The target is acylphosphatase from Trypanosoma.

Target sequence: MSQQGSEETRTSSSALQKKSNMIVRCHAFVRGRVQGVFYRKYAHKTAEELGLRGWVQNLPDGRVEWVAEGTRENIDSFVKWCHGGSPKARVEGVDVTTVAEGIKYSFERFEIRR

Starting minibinder: DEYIIYEIVKGMSIEELRRLLEYLRRNPEDEYAIEILRAMIRVVMERIERVEREEGGDEEEEDELWFLAEAIDDYLEELEEAQ

Co-folded model of the target and the binder:
């Protein structure tokens, strides 16, 4: 039996569905001991599990940079994961620089940029 | 073949493994590249396991091995995705 009554089926259900399906693009940098610890490989696995699209890469200055697209809930989960990172990682911070809401997917999958 | 490649790679120092990785990156058409990279990652992971089992092991060596393992794995995956 659906817990969603007729009111939810009309306006509020449609609005909630639209917001929960809204795609967000997040751009961030990860600081710490995050290269040479398989951070990107674990990030790739986590992003795939969350249905995210985008990319992750190592920067010459020692940081990891990523862009991820997905629902707000899944992006928030990914950011939370990023603060812990891979088992050998020692994350000092995750700096989110931009968040774009209501976008269409720009990527077909989540890739490791090398 | 794979056993011979593994035995050769097993005898290499970290610096020799780095140079071999650089060579393979400059020669992406090498028909043995994937086999060599697989042997390299196997050897490096075995060395990491040994260093981690030894309490008070050399942290600098372990760090170098982990960084090398990641670099080898990056290129191996790059080549496998291109197939």
């Amino acid at each position: 039996m659906s817990q969603q009554g007729s009111e939810e089926t009309r306006t509020s259900s449609s609005a909630l569905q639209k917001k929960s399906n809204m795609i967000v693009r997040c751009h961030a940098f990860v600081r710490g001991r995050v290269q040479g610890v398989f951070y990107r490989k674990y990030a790739h696995k986590t992003a795939e599990e969350l249905g995210l699209r985008g990319w992750v890469q190592n920067l010459p200055d020692g940081r990891v940079e990523w862009v991820a697209e997905g629902t707000r809930e899944n992006i928030d989960s990914f950011v939370k994961w990023c603060h812990g990172g891979s088992p050998k990682a020692r994350v000092e911070g995750v700096d989110v620089t931009t968040v774009a809401e209501g976008i269409k997917y720009s990527f077909e999958r989540f890739e490791i940029r090398r | 073949d794979e056993y011979i490649i593994y035995e050769i790679v097993k005898g290499m120092s970290i610096e020799e493994l780095r140079r071999l990785l650089e060579y393979l990156r400059r020669n992406p058409e090498d028909e043995y590249a994937i086999e060599i990279l697989r042997a390299m990652i196997r050897v490096v992971m075995e060395r990491i396991e040994r260093v981690e089992r030894e309490e008070g092991g050399d942290e600098e060596e372990e760090d170098e091995l982990w960084f090398l393992a990641e670099a080898i794995d990056d290129y191996l995956e790059e080549l496998e995705e291109a197939q």

The structures and binding effects described here, however plausible, were computed rather than measured.

The first step made three changes to the binder: Asp1→Met, Glu62→Leu and Trp66→Tyr. Asp1 had no steady contact, while in helix 4, Glu62 formed a salt bridge with the target's Lys88 and Trp66 lay against its Phe38 and Lys88. This binder was predicted to be comparable to the starting design, which remained the current lead. Leu62 lost the bridge and Tyr66 touched only Lys88, so those lost contacts seemed dispensable here.

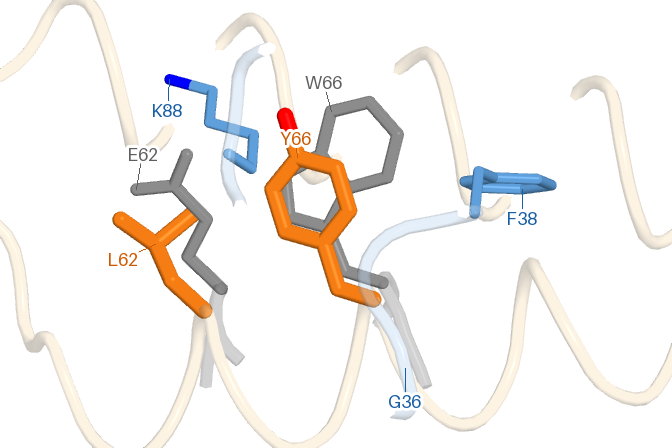
Trp66→Tyr and Glu62→Leu near the target's Gly36, Phe38 and Lys88, with old side chains gray, new ones orange and target residues blue. Dashes in these pictures mark polar contacts in a single prediction; the text follows the consensus of the predictions, so the two can differ.

Next came Glu52→Ala, Phe67→Tyr and Asp74→Pro. Glu52, in helix 3, paired with the target's Lys88, and Phe67 rested on its Gln35 and Gly36. Asp74 bridged to its Arg40 and Arg114, with a backbone hydrogen bond to the latter. The variant was expected to bind far more weakly than the current lead, and no reliable bound structure emerged. Proline was the likeliest culprit, since it both removes the charge and disrupts a helix.

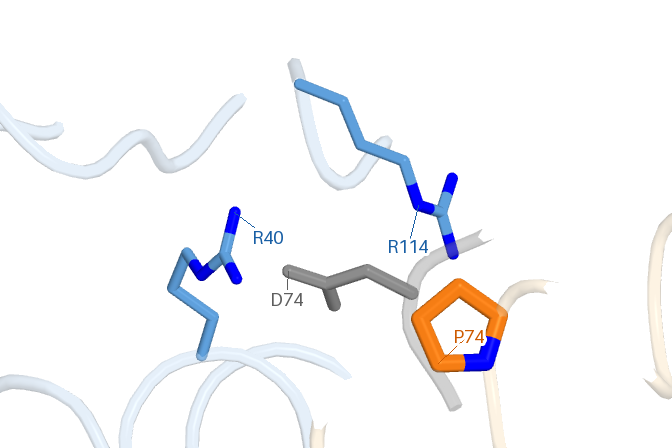
Asp74→Pro beside the target's Arg40 and Arg114.

Phe67→Val was then paired with Glu70→Asp. Glu70 hydrogen-bonded to the backbone of the target loop at Gly36 and Phe38, and formed a salt bridge with Arg40. Together, the changes lowered predicted affinity. Val67 only grazed Gly36, while Asp70 kept the glutamate's partners and added the backbone of Val37. A shorter acid may have fitted less comfortably, but the contacts did not settle the cause.

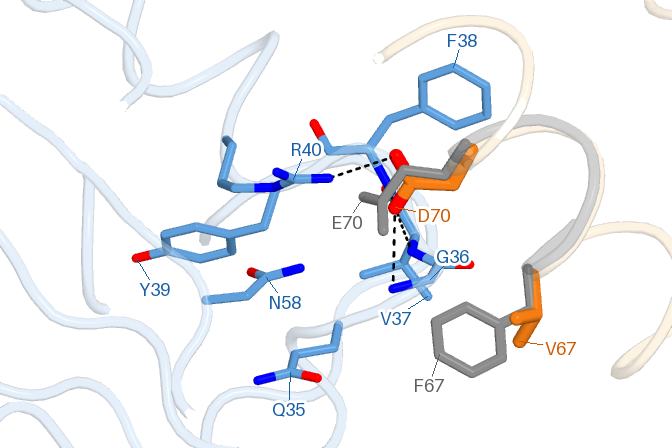
Glu70→Asp and Phe67→Val with the target's Gln35 through Arg40, and Asn58.

The following step combined Trp66→Tyr, at the contact with the target's Phe38 and Lys88, with Gln83→Glu at the binder's free end. Computed binding was essentially unaltered, and neither change was kept. Tyr66 touched both partners this time, suggesting that the smaller aromatic ring could do the same job.

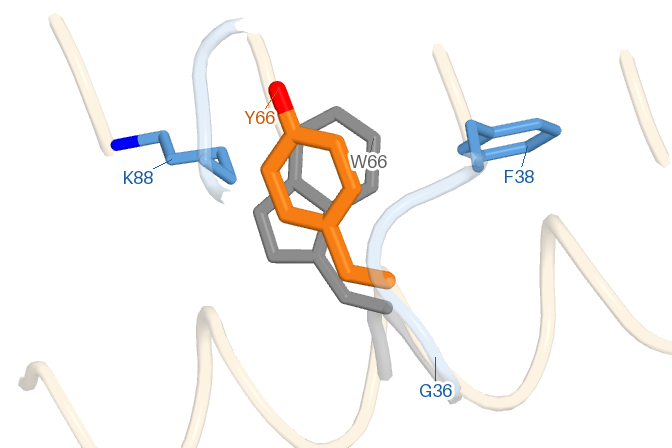
Trp66→Tyr with the target's Gly36, Phe38 and Lys88.

Asp63→Ser, Phe67→Leu and Glu77→Gln came together. Asp63 had a salt bridge to the target's Arg33, Phe67 covered its Gln35 and Gly36, and Glu77 bridged to its Lys41 and Arg114. Introducing the three lowered the binder's modelled affinity. Ser63 and Gln77 merely brushed Arg33 and Arg114 respectively, and Leu67 reached only Gly36. Removing two acids from a positively charged site probably contributed.

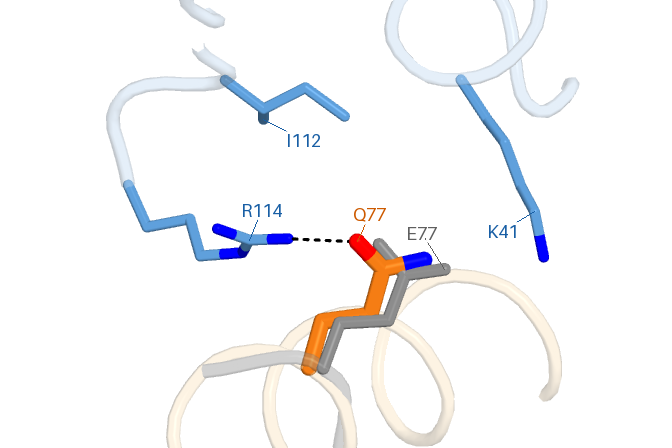
Glu77→Gln near the target's Lys41, Ile112 and Arg114.

Another step tried Glu52→Trp, Trp66→Met and Glu77→Tyr, replacing acids that paired with the target's Lys88, Lys41 and Arg114, and the ring against its Phe38. The predicted consequence was weakened binding. Trp52 lay against Lys88, Met66 against Val37, Phe38 and Lys88, and Tyr77 against Arg114. This packing apparently did not make up for the lost charges and ring together.

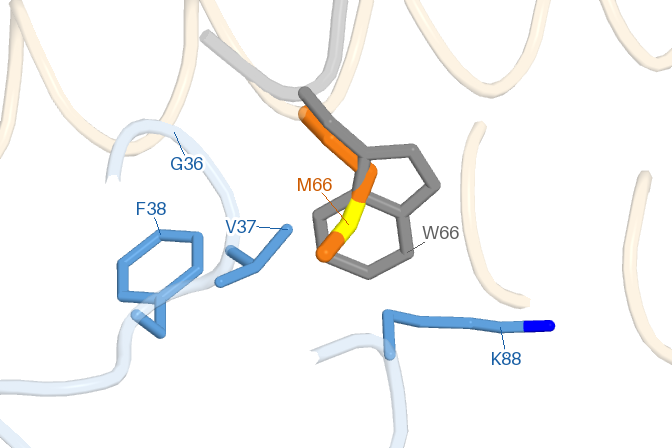
Trp66→Met among the target's Gly36, Val37, Phe38 and Lys88.

Glu77→Gln returned, again replacing the partner of the target's Lys41 and Arg114, now with Glu35→Asp at a binder position with no steady contact. This binder was computed to be about as strong as the current lead and was set aside. Gln77 made only faint contact with those two residues. Glu77's bridges therefore looked expendable, which shifted suspicion for the earlier losses toward the changes that had accompanied its replacement.

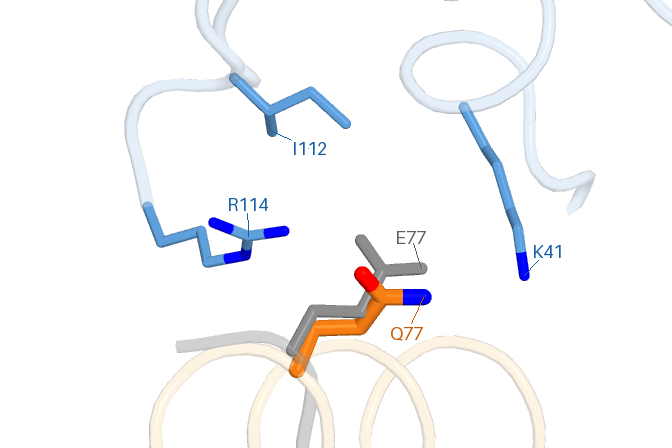
Glu77→Gln with the target's Lys41, Ile112 and Arg114.

Glu52→Leu, Glu62→Arg and Asp63→Glu followed. Both glutamates paired with the target's Lys88, and Asp63 with its Arg33. The prediction was for much weaker binding, with no dependable placement on the target. Lys88 had lost both acidic partners and would have faced an arginine, so charge repulsion was a reasonable, though unproven, explanation.

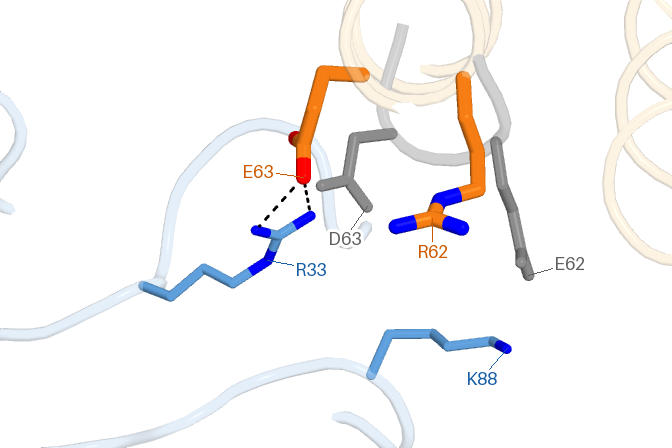
Asp63→Glu and Glu62→Arg near the target's Arg33 and Lys88.

The next step joined Asp30→Asn and Glu49→Lys, both away from the interface, to Trp66→Tyr, at the ring against the target's Phe38 and Lys88. These raised predicted affinity, and the variant became the current lead. Tyr66 kept both contacts, Asn30 and Lys49 made none, and the binder's Glu52 lost its bridge to Lys88. The contacts did not explain the gain. Tyrosine had been neutral twice, so the distant changes may have helped, perhaps by easing repulsion within this very acidic binder.

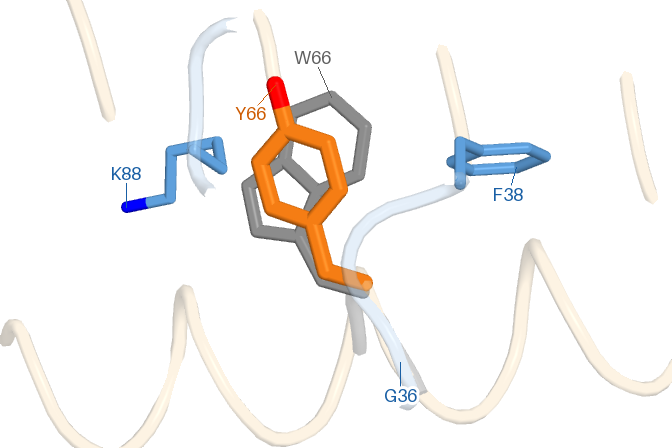
Trp66→Tyr beside the target's Gly36, Phe38 and Lys88.

On that background came Ile41→Leu, at a helix 3 position with no steady contact, and Phe67→Val, at the ring lying on the target's Gln35 and Gly36. The computed result was tighter binding, and both changes were carried forward. Leu41 stayed clear of the target and Val67 hardly reached Gly36, but the binder's Asp63 now packed against Arg33. Less bulk may have let the helix settle differently. Valine's success here also made Glu70→Asp the likelier source of the earlier loss, although the backgrounds differed.

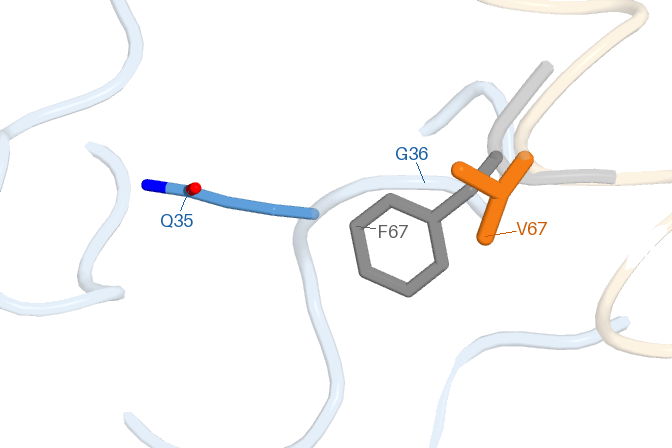
Phe67→Val next to the target's Gln35 and Gly36.

Asp63→Met and Glu70→Pro were tried next. Asp63 now bridged to the target's Arg33 and Lys88, while Glu70 held the backbone of its Gly36, Val37 and Phe38 and paired with Arg40. Introducing them sharply lowered predicted affinity and left no trustworthy model of the complex. Acylphosphatases use this loop to cradle phosphate, and a carboxylate plausibly stood in for that group. Proline could not, and would also distort helix 4, though losing Asp63 may have added to the damage.

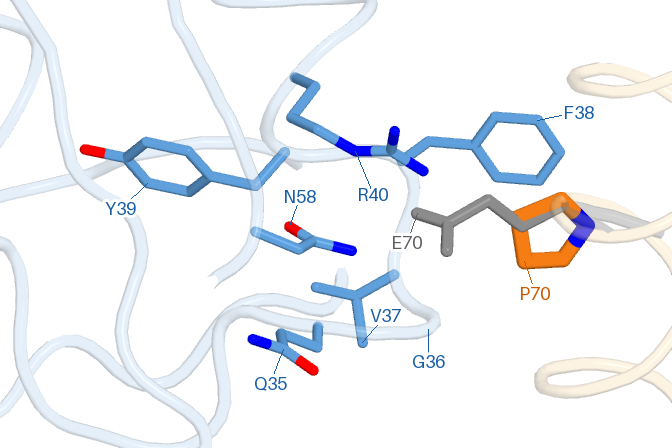
Glu70→Pro, with the variant laid onto the earlier design's pose, beside the target's Gln35 through Arg40, and Asn58.

Ile4→Tyr, away from the interface in helix 1, was combined with Asp73→Leu. Asp73 touched the target's Phe38 and formed a salt bridge with its Lys41. The modelled consequence was weakened binding. Leu73 packed against both residues without the charge pairing, and the binder's Asp63 no longer packed against Arg33. Leucine may have added too little surface to repay the lost bridge, or Tyr4 may have disturbed the fold.

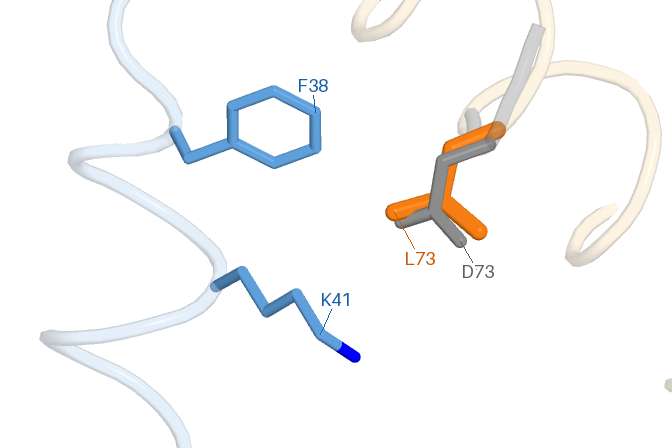
Asp73→Leu with the target's Phe38 and Lys41.

Then came Glu62→Asp, at an acid paired with the target's Lys88, and Asp73→Trp, at the one against its Phe38 and Lys41. This binder was predicted to be stronger and became the current lead. Asp62 kept its bridge, and Trp73 spread across Phe38, Lys41 and Ile112. On the binder, Glu78 gained contact with the target's Arg114, while Glu77 lost its bridges. The broad indole ring probably covered enough nonpolar surface to outweigh the lost charge pairs.

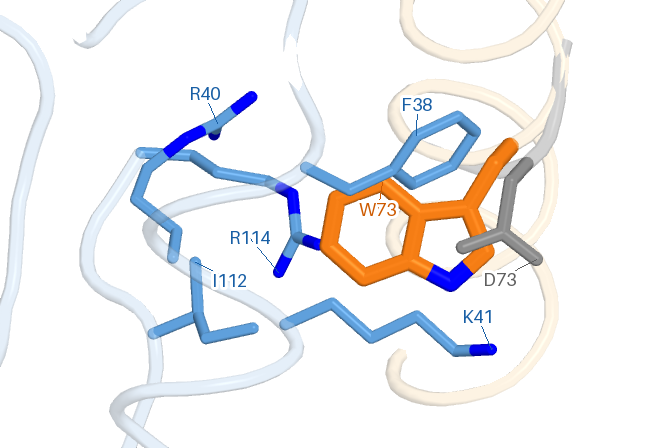
Asp73→Trp among the target's Phe38, Arg40, Lys41, Ile112 and Arg114.

Trp73→Asp then took the ring off the target's Phe38, Lys41 and Ile112, alongside Val51→Ile at a position with no steady contact. The variant was expected to bind more weakly than the current lead. Asp73 and Glu77 regained their bridges to Lys41, but the Ile112 contact disappeared, suggesting that the packing was worth more.

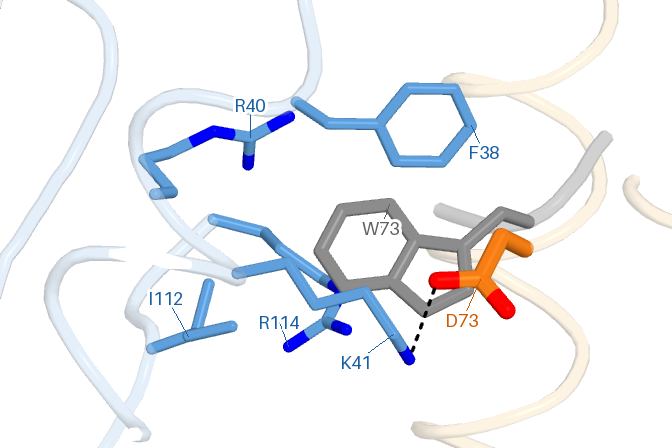
Trp73→Asp with the target's Phe38, Arg40, Lys41, Ile112 and Arg114.

Trp73→Asp, removing the same packing, was also paired with Glu77→Gln, at a residue now only skimming the target's Arg114. These changes lowered computed affinity. Asp73 again bridged to Lys41, and Gln77 packed against Arg114 as the binder's Glu78 lost that contact. Two reversals with different companions both pointed to tryptophan's value, though neither tested it alone.

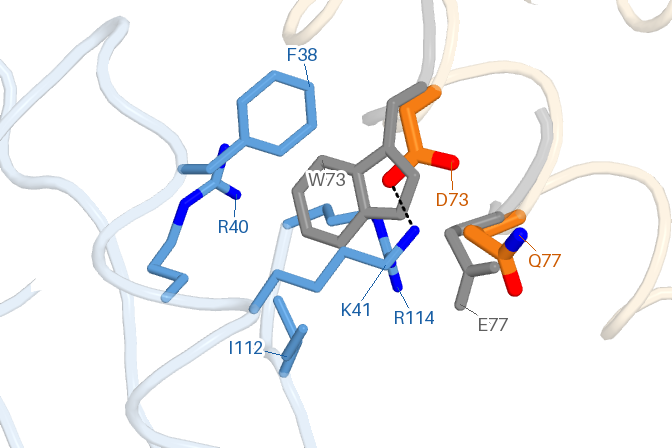
Trp73→Asp and Glu77→Gln near the target's Phe38, Arg40, Lys41, Ile112 and Arg114.

Glu35→Asp, Glu77→Gln and Glu80→Ile were then made in the binder. Of the old residues, only Glu77 touched the target, lightly, at Arg114. Computed binding was weaker. The contacts were essentially unchanged and offered no explanation. The first two changes had been neutral on the starting design, which cast some suspicion on Ile80.

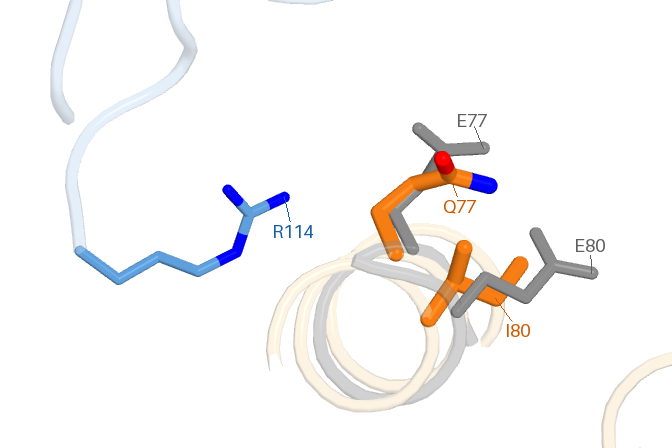
Glu77→Gln and Glu80→Ile near the target's Arg114.

The best design overall carried Asp30→Asn, Ile41→Leu, Glu49→Lys, Glu62→Asp, Trp66→Tyr, Phe67→Val and Asp73→Trp. It was predicted to bind far better than the start, with a confidently modelled interface.

Final sequence: DEYIIYEIVKGMSIEELRRLLEYLRRNPENEYAIEILRAMLRVVMERIKRVEREEGGDEEEDDELYVLAEAIWDYLEELEEAQ

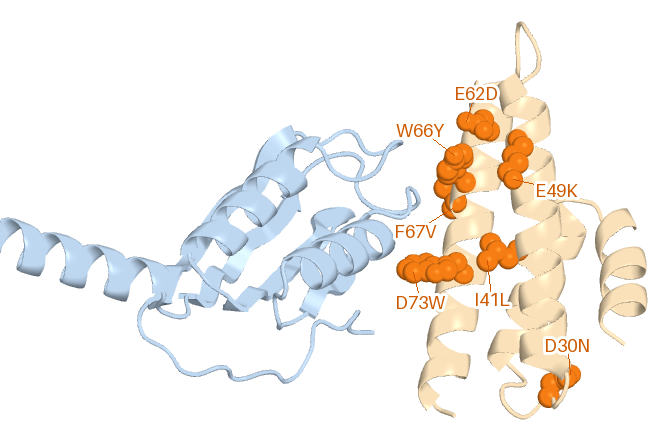
The final complex, with the target pale blue, the binder pale orange and side chains that differ from the start as orange spheres.

For this target, the predictions favored an acidic helix with well-placed aromatic rings. At its center, the binder's Glu70 met the backbone of the target's Gly36 to Phe38 and paired with Arg40. Acids at binder positions 62 and 63 served the target's Lys88 and Arg33, while Asp74 paired with Arg40 and Arg114, and Glu81 with Arg114.

Around the target's Phe38, the favored binder residues were tyrosine or tryptophan at 66 and tryptophan at 73, which also reached Ile112, with the untested Ala69 between them. Position 67 did not need a ring, and the salt bridges from 52 and 77 appeared dispensable.

The predictions argued against proline within helix 4, a positive charge facing the target's Lys88, removing several interface acids at once and, more tentatively, shortening Glu70. All of these came bundled with other changes, so each remains an inference.